Q: The target is a C-type lysozyme inhibitor domain-containing protein from Pseudomonadota.

Target sequence: MRFDIWRRARAVLLLLGVLLSGACTDRGEPARNNEGERASMAPAPGRAGSTFVYECGDGLRFTARIEGETAWLFLPSGTISLPHVEAASGAKYSDGSVTFWSKGESAMLEGGNQPRTECSNNRAEAIWEDAKLRGADFRATGNEPGWYLEISREYGILLVTAYGTERYEFAPTEPSSDSALRKTTYKAAQAGHELTVTLEGRDCADSMSGAKFETTVTVMIDGNKLTGCGRPLH

Starting minibinder: MNFELLEKEEIEFEGQDLWRVKARKGGKEALFIVDPKEPPKVHQLGPEELMAEVDKLSEEEKDALKENFAEWVLQ

Modelled complex:
């Protein structure tokens, strides 16, 4: 049952939907969509979908991306796609050999040479994997207030601030770099907003989780300063 | 400073479980984002005149407000 998703999805489904919708709208030119042509064995970037990072009782770890009626599983053995099949509860996907069955934050994987295993979603990792699968090249996050940033050469720059209540989108922007300072700067203006993003190749620890990152990130948005940590996604 | 606490909704942002709280003071509604984990954190989403009143509070008064919101969402 999706009740666990309901508890988090009063915000998580909205956040995932907003993130995926935001990624699509960040490009600003929906009539020109070339993402599908680059992914012959994987889901097309920019399509609406849900991303999960499953950690399983037998030590297996894999990413799942659900798009429409298809589950893409990025397994250590390779990428597979499974069609949706009917189930009494949760969401079940199977090709007759492999079965993937999710319910809430839990899932089961079975088939091929894989014995049945129980898995749970790592929400923190799923966020970063989702951004990568949506075609972001760099992601940053910060606290108090909560914010995140995604930079893509293809769809531009997405900035979300104030715990998801403010959203800014900018067209793809060429950065300027100073290799001696290990500093990269993006400057953009759109819809009456001015953005400066500074990436510095300097170790950074997230102020809330303590998670370590290789990049210190400073954002100026309309004269307001945000600081945090980030990393490339590729 | 005393807000009348009206509604709460559990939300998630960046993998964190938080609360969105609707409150009222002086006939005006305000929205807050509350992290009830110790030490509790509260971020106000307007309106500006109520934000200015909160900004003028002492640190002790701000701490009391944060504790009140945190206790309320955990009920």
């Amino acid at each position: 049952m999706r009740f666990d998703i309901w508890r988090r999805a009063r915000a998580v489904l909205l956040l995932l939907g907003v993130l995926l919708s935001g990624a699509c709208t960040d490009r600003g030119e929906p009539a020109r969509n070339n993402e599908g042509e680059r992914a012959s064995m994987a889901p097309a970037p920019g399509r609406a979908g849900s991303t999960f990072v499953y950690e399983c009782g037998d030590g297996l770890r894999f990413t799942a991306r659900i798009e429409g009626e298809t589950a893409w599983l990025f397994l250590p053995s390779g990428t597979i796609s499974l069609p949706h099949v009917e189930a009494a509860s949760g969401a079940k996907y199977s090709d007759g050999s492999v079965t993937f069955w999710s319910k809430g934050e839990s899932a089961m994987l079975e088939g091929g040479n894989q014995p049945r295993t129980e898995c749970s979603n790592n929400r923190a990792e799923a966020i970063w994997e989702d951004a990568k699968l949506r075609g972001a090249d760099f992601r940053a996050t910060g606290n108090e207030p909560g914010w995140y940033l995604e930079i893509s050469r293809e769809y531009g720059i997405l900035l979300v601030t104030a715990y998801g209540t403010e959203r800014y989108e900018f067209a793809p922007t060429e950065p300027s770099s100073d290799s001696a300072l290990r500093k990269t700067t993006y400057k953009a203006a759109q819809a009456g907003h001015e953005l400066t993003v500074t990436l510095e190749g300097r170790d950074c620890a997230d102020s809330m989780s303590g998670a370590k990152f290789e990049t210190t990130v400073t954002v100026m948005i309309d004269g307001n300063k945000l600081t945090g940590c980030g990393r490339p996604l590729h | 400073m005393n807000f009348e606490l009206l509604e709460k909704e559990e939300i998630e942002f960046e993998g964190q479980d938080l609360w969105r709280v609707k409150a009222r003071k002086g006939g005006k509604e305000a929205l807050f984002i509350v992290d009830p984990k110790e030490p509790p954190k509260v971020h106000q989403l307007g309106p500006e005149e109520l934000m200015a009143e909160v900004d003028k509070l002492s640190e002790e008064e701000k701490d009391a407000l944060k504790e009140n919101f945190a206790e309320w969402v955990l009920q």

A: All structures and effects here are computed predictions, with no experimental confirmation.

Q: What does K41I/L45Q do to the binder?

A: It is expected to make a weaker binder. Gln45 adds a hydrogen bond to target Thr165, but Ile41 cannot keep lysine's salt bridge to target Glu144 and only grazes it, which may be the greater cost.

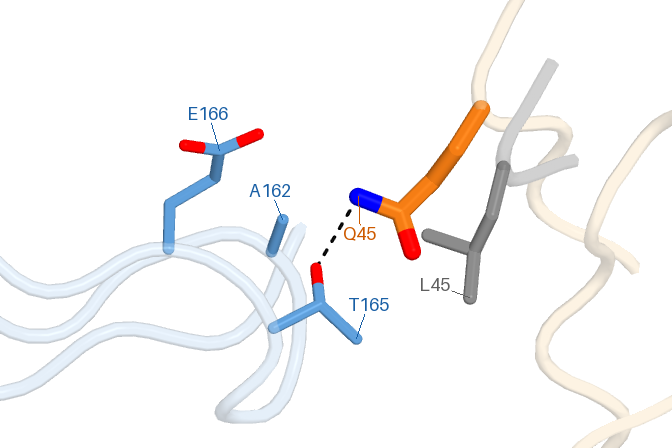
L45Q near target Ala162 and Thr165, with the old side chain gray, the new one orange and target residues blue. In every panel, a dashed line is a polar contact in that particular model; the text goes by what most predictions agree on, which may be fewer bonds.

Q: What about I11L/E14K?

A: Weaker binding is expected. Leu11 only brushes target Tyr163. In the binder's loop, Glu14 pairs with target Arg139; lysine finds new hydrogen bonds but forfeits that salt bridge, and the charge reversal probably hurts.

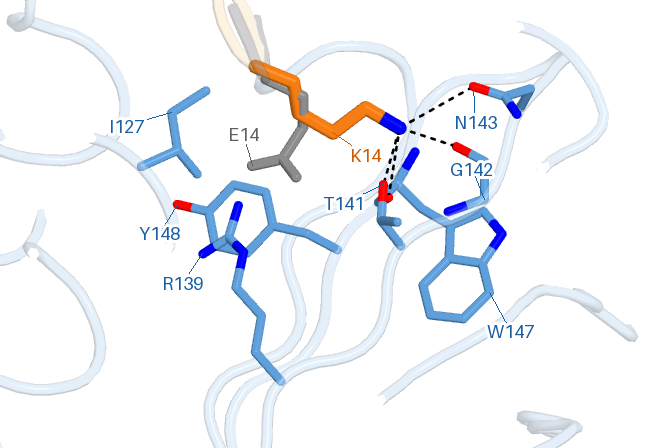
E14K among target Arg139, Thr141, Asn143 and Tyr148.

Q: And D17E/H43V?

A: Predicted binding is about unchanged. Glu17 loses aspartate's salt bridge to target Arg123, and Val43 keeps target Tyr163 but leaves Pro145. The binder repositions, bringing its Leu45 against target Ala162, which may compensate.

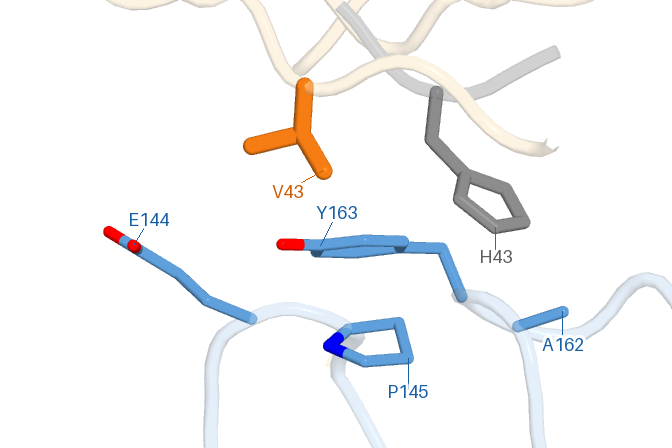
H43V beside target Pro145 and Tyr163.

Q: How does E12D/L18H fare?

A: This design is expected to bind more weakly. The shorter Asp12 still pairs with target Arg123 but no longer lies against it. His18 keeps leucine's contact with target Tyr163, though it is more polar. Either could be responsible.

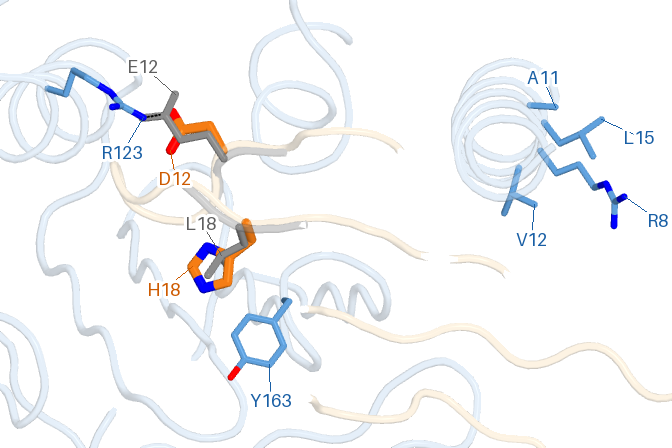
E12D and L18H with target Arg123 and Tyr163.

Q: What happens with E12I/F13E?

A: A far weaker binder is expected, with no reliable placement on the target. Ile12 cannot form a salt bridge, and Glu13 puts charge where phenylalanine nestles among target Gly146, Trp147, Tyr148, Tyr163 and Gly164.

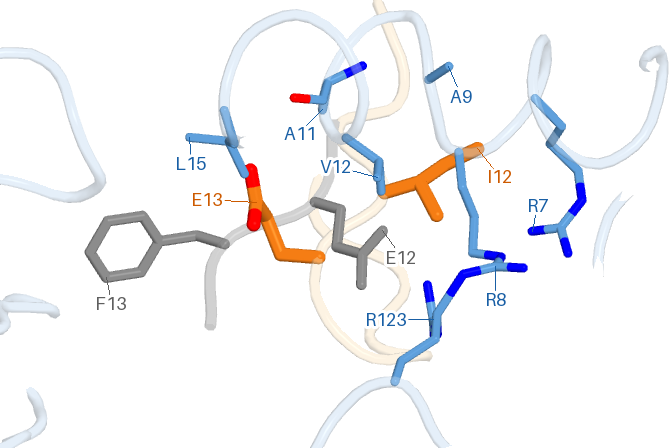
F13E and E12I overlaid on the earlier pose, near target Val12, Leu15 and Arg123.

Q: And K8E/F13D?

A: Predicted binding is again much weaker, and the docking is uncertain. Binder Lys8 has no lasting target contact, so replacing Phe13 with an acid, common to both designs, is the likely cause.

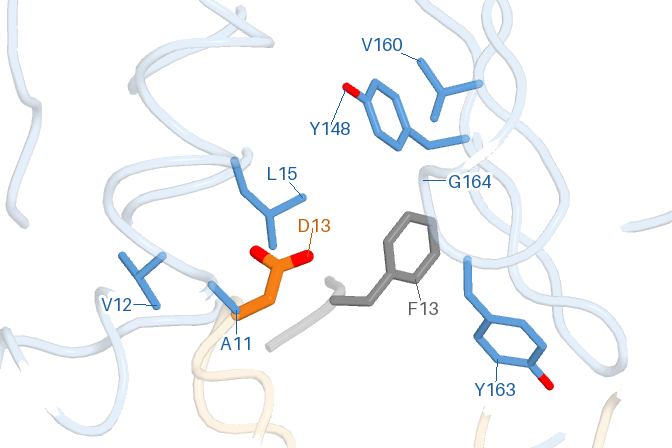
F13D overlaid on the earlier pose, near target Tyr148, Val160 and Tyr163.

Q: What does K41H/W72F do?

A: It should bind about as well as the starting design, though in a different orientation. His41 trades the salt bridge to target Glu144 for a hydrogen bond. The binder's helical position 72 stays off the interface.

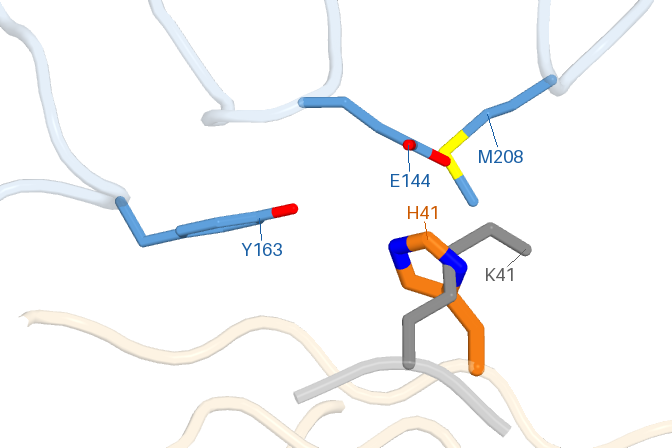
K41H near target Glu144, Tyr163 and Met208.

Q: What about I11V/I33R?

A: The expectation is a weaker binder. Val11, like isoleucine, makes no stable target contact. Arg33 still meets target Tyr163, but a flexible, charged side chain may suit that ring less than isoleucine does.

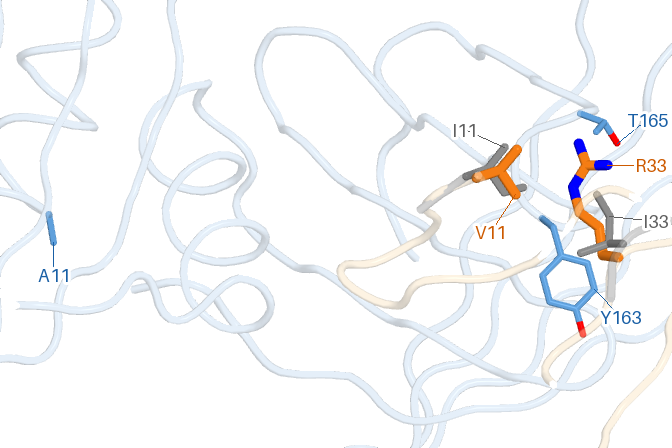
I33R and I11V with target Tyr163 and Thr165.

Q: And E12Q/K41Y?

A: Little change is predicted, so the starting design remains the current lead. Gln12 rests against target Arg123 without the salt bridge. Tyr41 gives up its predecessor's bridge to target Glu144 but adds packing and a hydrogen bond with Tyr163. Gains and losses may cancel.

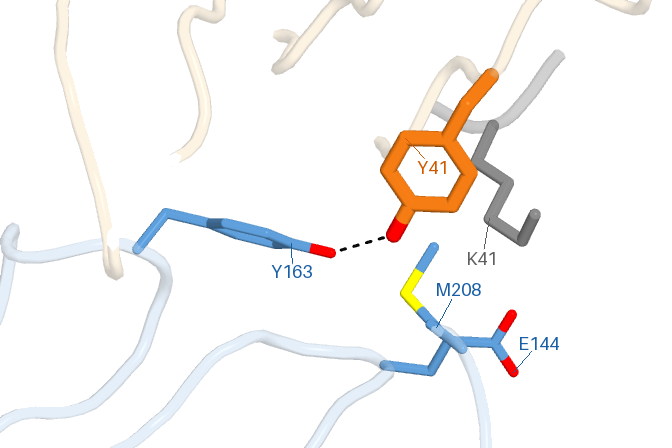
K41Y beside target Glu144 and Tyr163.

Q: How does I11F/G15A fare?

A: It is expected to be a stronger binder and becomes the current lead, carrying both mutations forward. Ala15 keeps glycine's backbone hydrogen bond to target Arg123 and adds a methyl group against helix residues Arg123 and Ala124. Phe11 only skims target Tyr163, so the alanine looks the likelier contributor, though neither is tested alone.

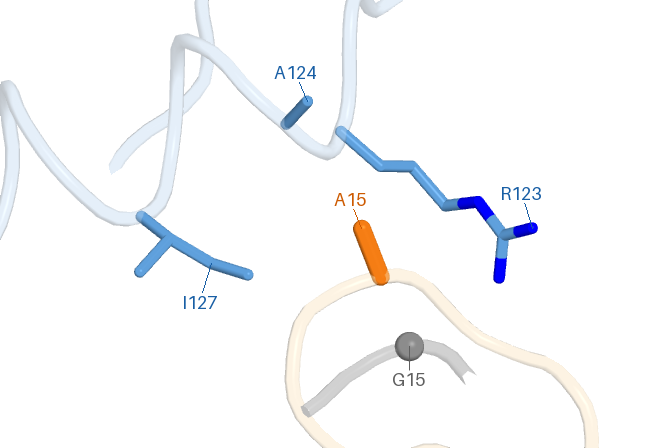
G15A facing target Arg123, Ala124 and Ile127.

Q: What does F11Y/K41Y do on that background?

A: Stronger binding is expected, making this the current lead, with both tyrosines kept. Tyr11 hydrogen-bonds to the backbone of target Tyr163, and Tyr41 spreads across target Glu144, Pro145 and Tyr163. As the binder resettles, its Gln16 hydrogen-bonds to target Asn143. Binder Lys37 takes over the salt bridge to target Glu144, perhaps offsetting the approach of binder Asp35 to that acid.

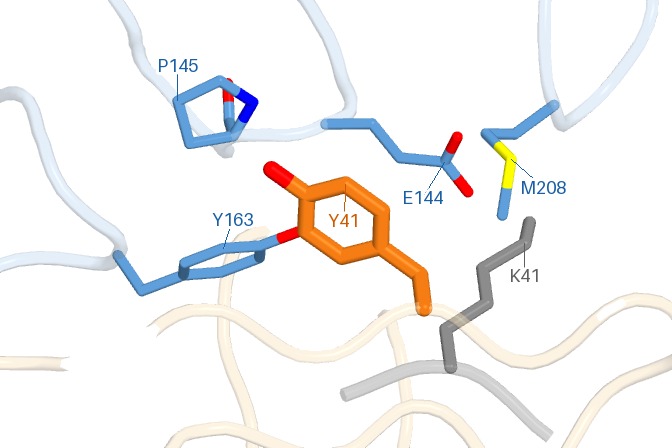
K41Y against target Glu144, Pro145 and Tyr163.

Q: What about Y41H/H43F?

A: This should be a much weaker binder than the current lead. Phe43 adds contact with target Ala162, but His41 holds only target Glu144, leaving Pro145 and Tyr163. The bonds from binder Gln16 and Lys37 also disappear, suggesting a wider disturbance.

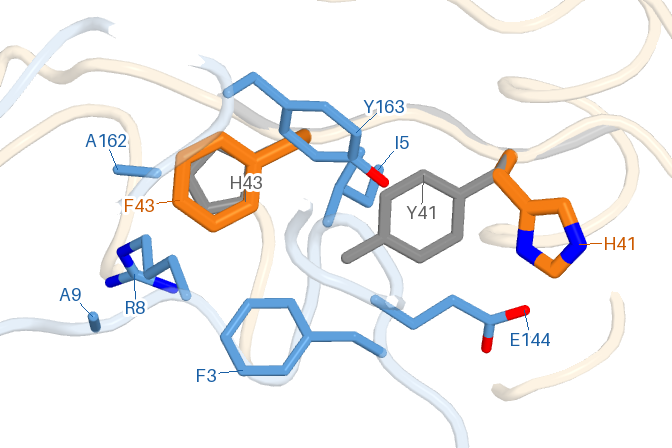
H43F and Y41H near target Glu144, Ala162 and Tyr163, with the old binder overlaid on the new pose.

Q: And I33V/Y41F?

A: Expected binding falls sharply, and the binder docks differently. Both residues still touch target Tyr163, but Phe41 loses target Glu144 and Pro145. Tyrosine's hydroxyl may suit that polar loop, although the smaller Val33 could share the blame.

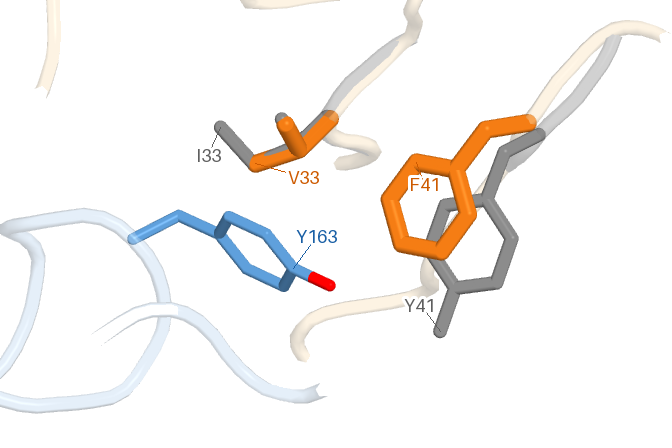
Y41F and I33V around target Tyr163, with the old binder overlaid on the new pose.

Q: What happens with D17E/I33V?

A: A weaker binder is predicted. Glu17 keeps the salt bridge to target Arg123 and Val33 stays on target Tyr163, so their own contacts explain little. The binder does move, separating its Ala15 from target Ala124 and its Gln16 from target Asn143.

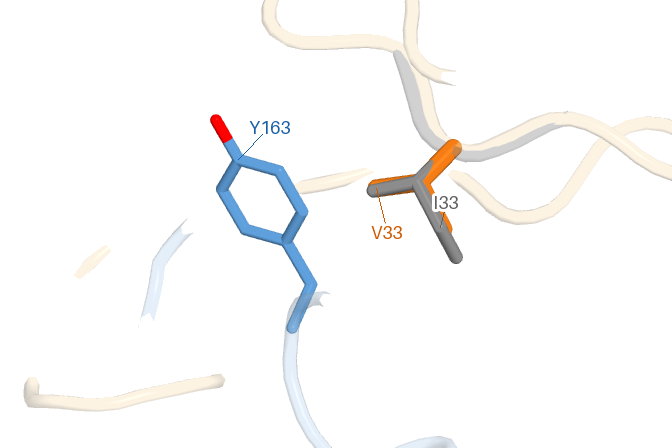
I33V beside target Tyr163, with the old binder overlaid on the new pose.

Q: How about E12L/D17N?

A: Binding is expected to be far weaker. The original acids both pair with target Arg123, whereas neutral Leu12 and Asn17 hardly reach it. Removing both charges probably loosens the grip on the target's helix.

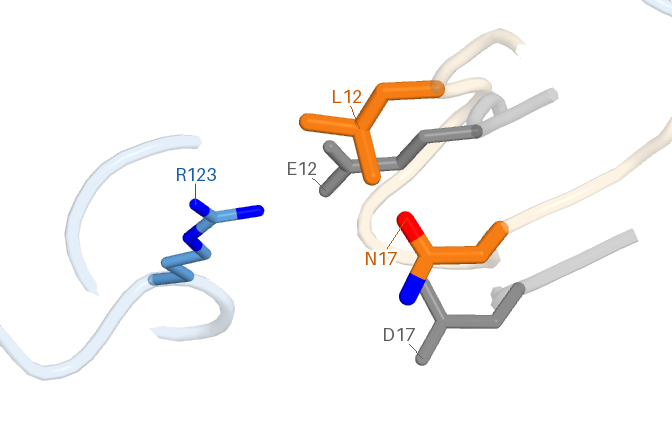
E12L and D17N around target Arg123.

Q: And A15Q/I33L?

A: The predictions point to a much weaker binder. Gln15 and Leu33 keep their predecessors' partners, but the binder slides and its Glu14 loses the hydrogen bond to target Thr141. Extra bulk at 15 or altered branching at 33 may spoil the fit.

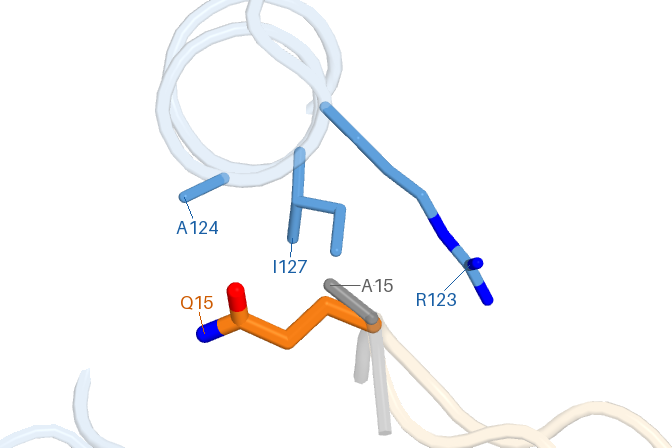
A15Q facing target Arg123, Ala124 and Ile127.

Q: What does E12W/A15Q do?

A: It is expected to bind less strongly than the current lead. Trp12 reaches target Ile127 but sacrifices the salt bridge to Arg123, while Gln15 touches only target Ala124. The added nonpolar contact seems insufficient compensation.

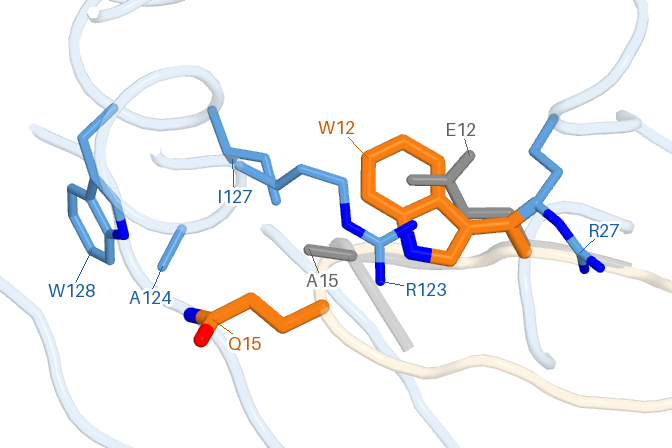
E12W and A15Q near target Arg123, Ala124 and Ile127, with the old binder overlaid on the new pose.

Q: What about D17I/L45Y?

A: A considerably weaker binder is expected. Tyr45 gains hydrogen bonds to target Thr165 and the Ala162 backbone, but Ile17 abandons target Arg123, and binder Gln16 leaves target Asn143. Those losses plausibly outweigh the gains.

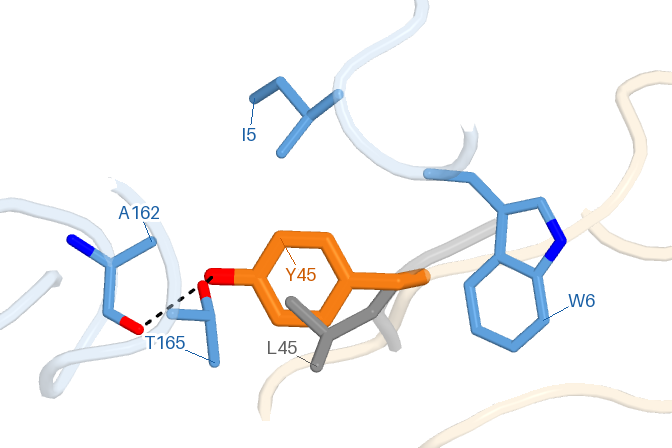
L45Y near target Ala162 and Thr165, with the old binder overlaid on the new pose.

Q: Which design is best overall?

A: The one carrying I11Y/G15A/K41Y. It is expected to be a far stronger binder than the starting design, and its interface is confidently predicted.

Final sequence: MNFELLEKEEYEFEAQDLWRVKARKGGKEALFIVDPKEPPYVHQLGPEELMAEVDKLSEEEKDALKENFAEWVLQ

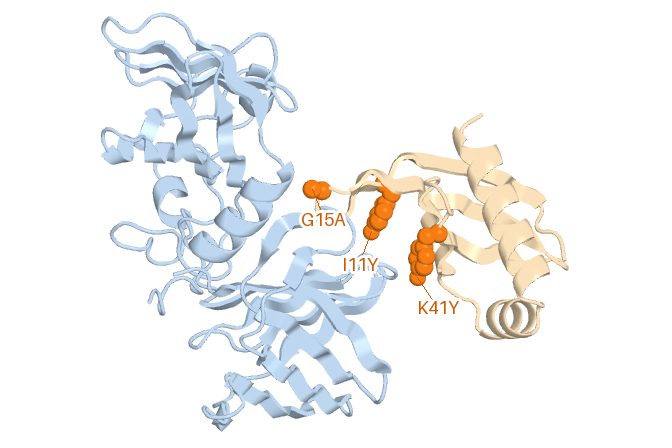
The final complex, with the target pale blue, the binder pale orange and side chains that differ from the start as orange spheres.

Q: What does this target want from a binder?

A: The predictions favor an aromatic ring at binder position 13, set among target Trp147, Tyr148 and Tyr163. Around target Tyr163, they favor binder Leu18, Ile33 and His43, with Tyr11 bonding to its backbone and Tyr41 extending over the target's Glu144 and Pro145.

They also favor acids facing the target's arginines: binder Glu12 and Asp17 for Arg123, and Glu14 for Arg139. A small alanine at binder position 15 fits the target's helix, while binder Gln16 and Lys37 supply polar partners for target Asn143 and Glu144.

They disfavor an acid at binder position 13, charge reversal at 14, glutamine at 15, replacing Ile33 or Tyr41, and neutralizing 12 and 17 together. Because mutations come in pairs, these individual preferences remain inferences.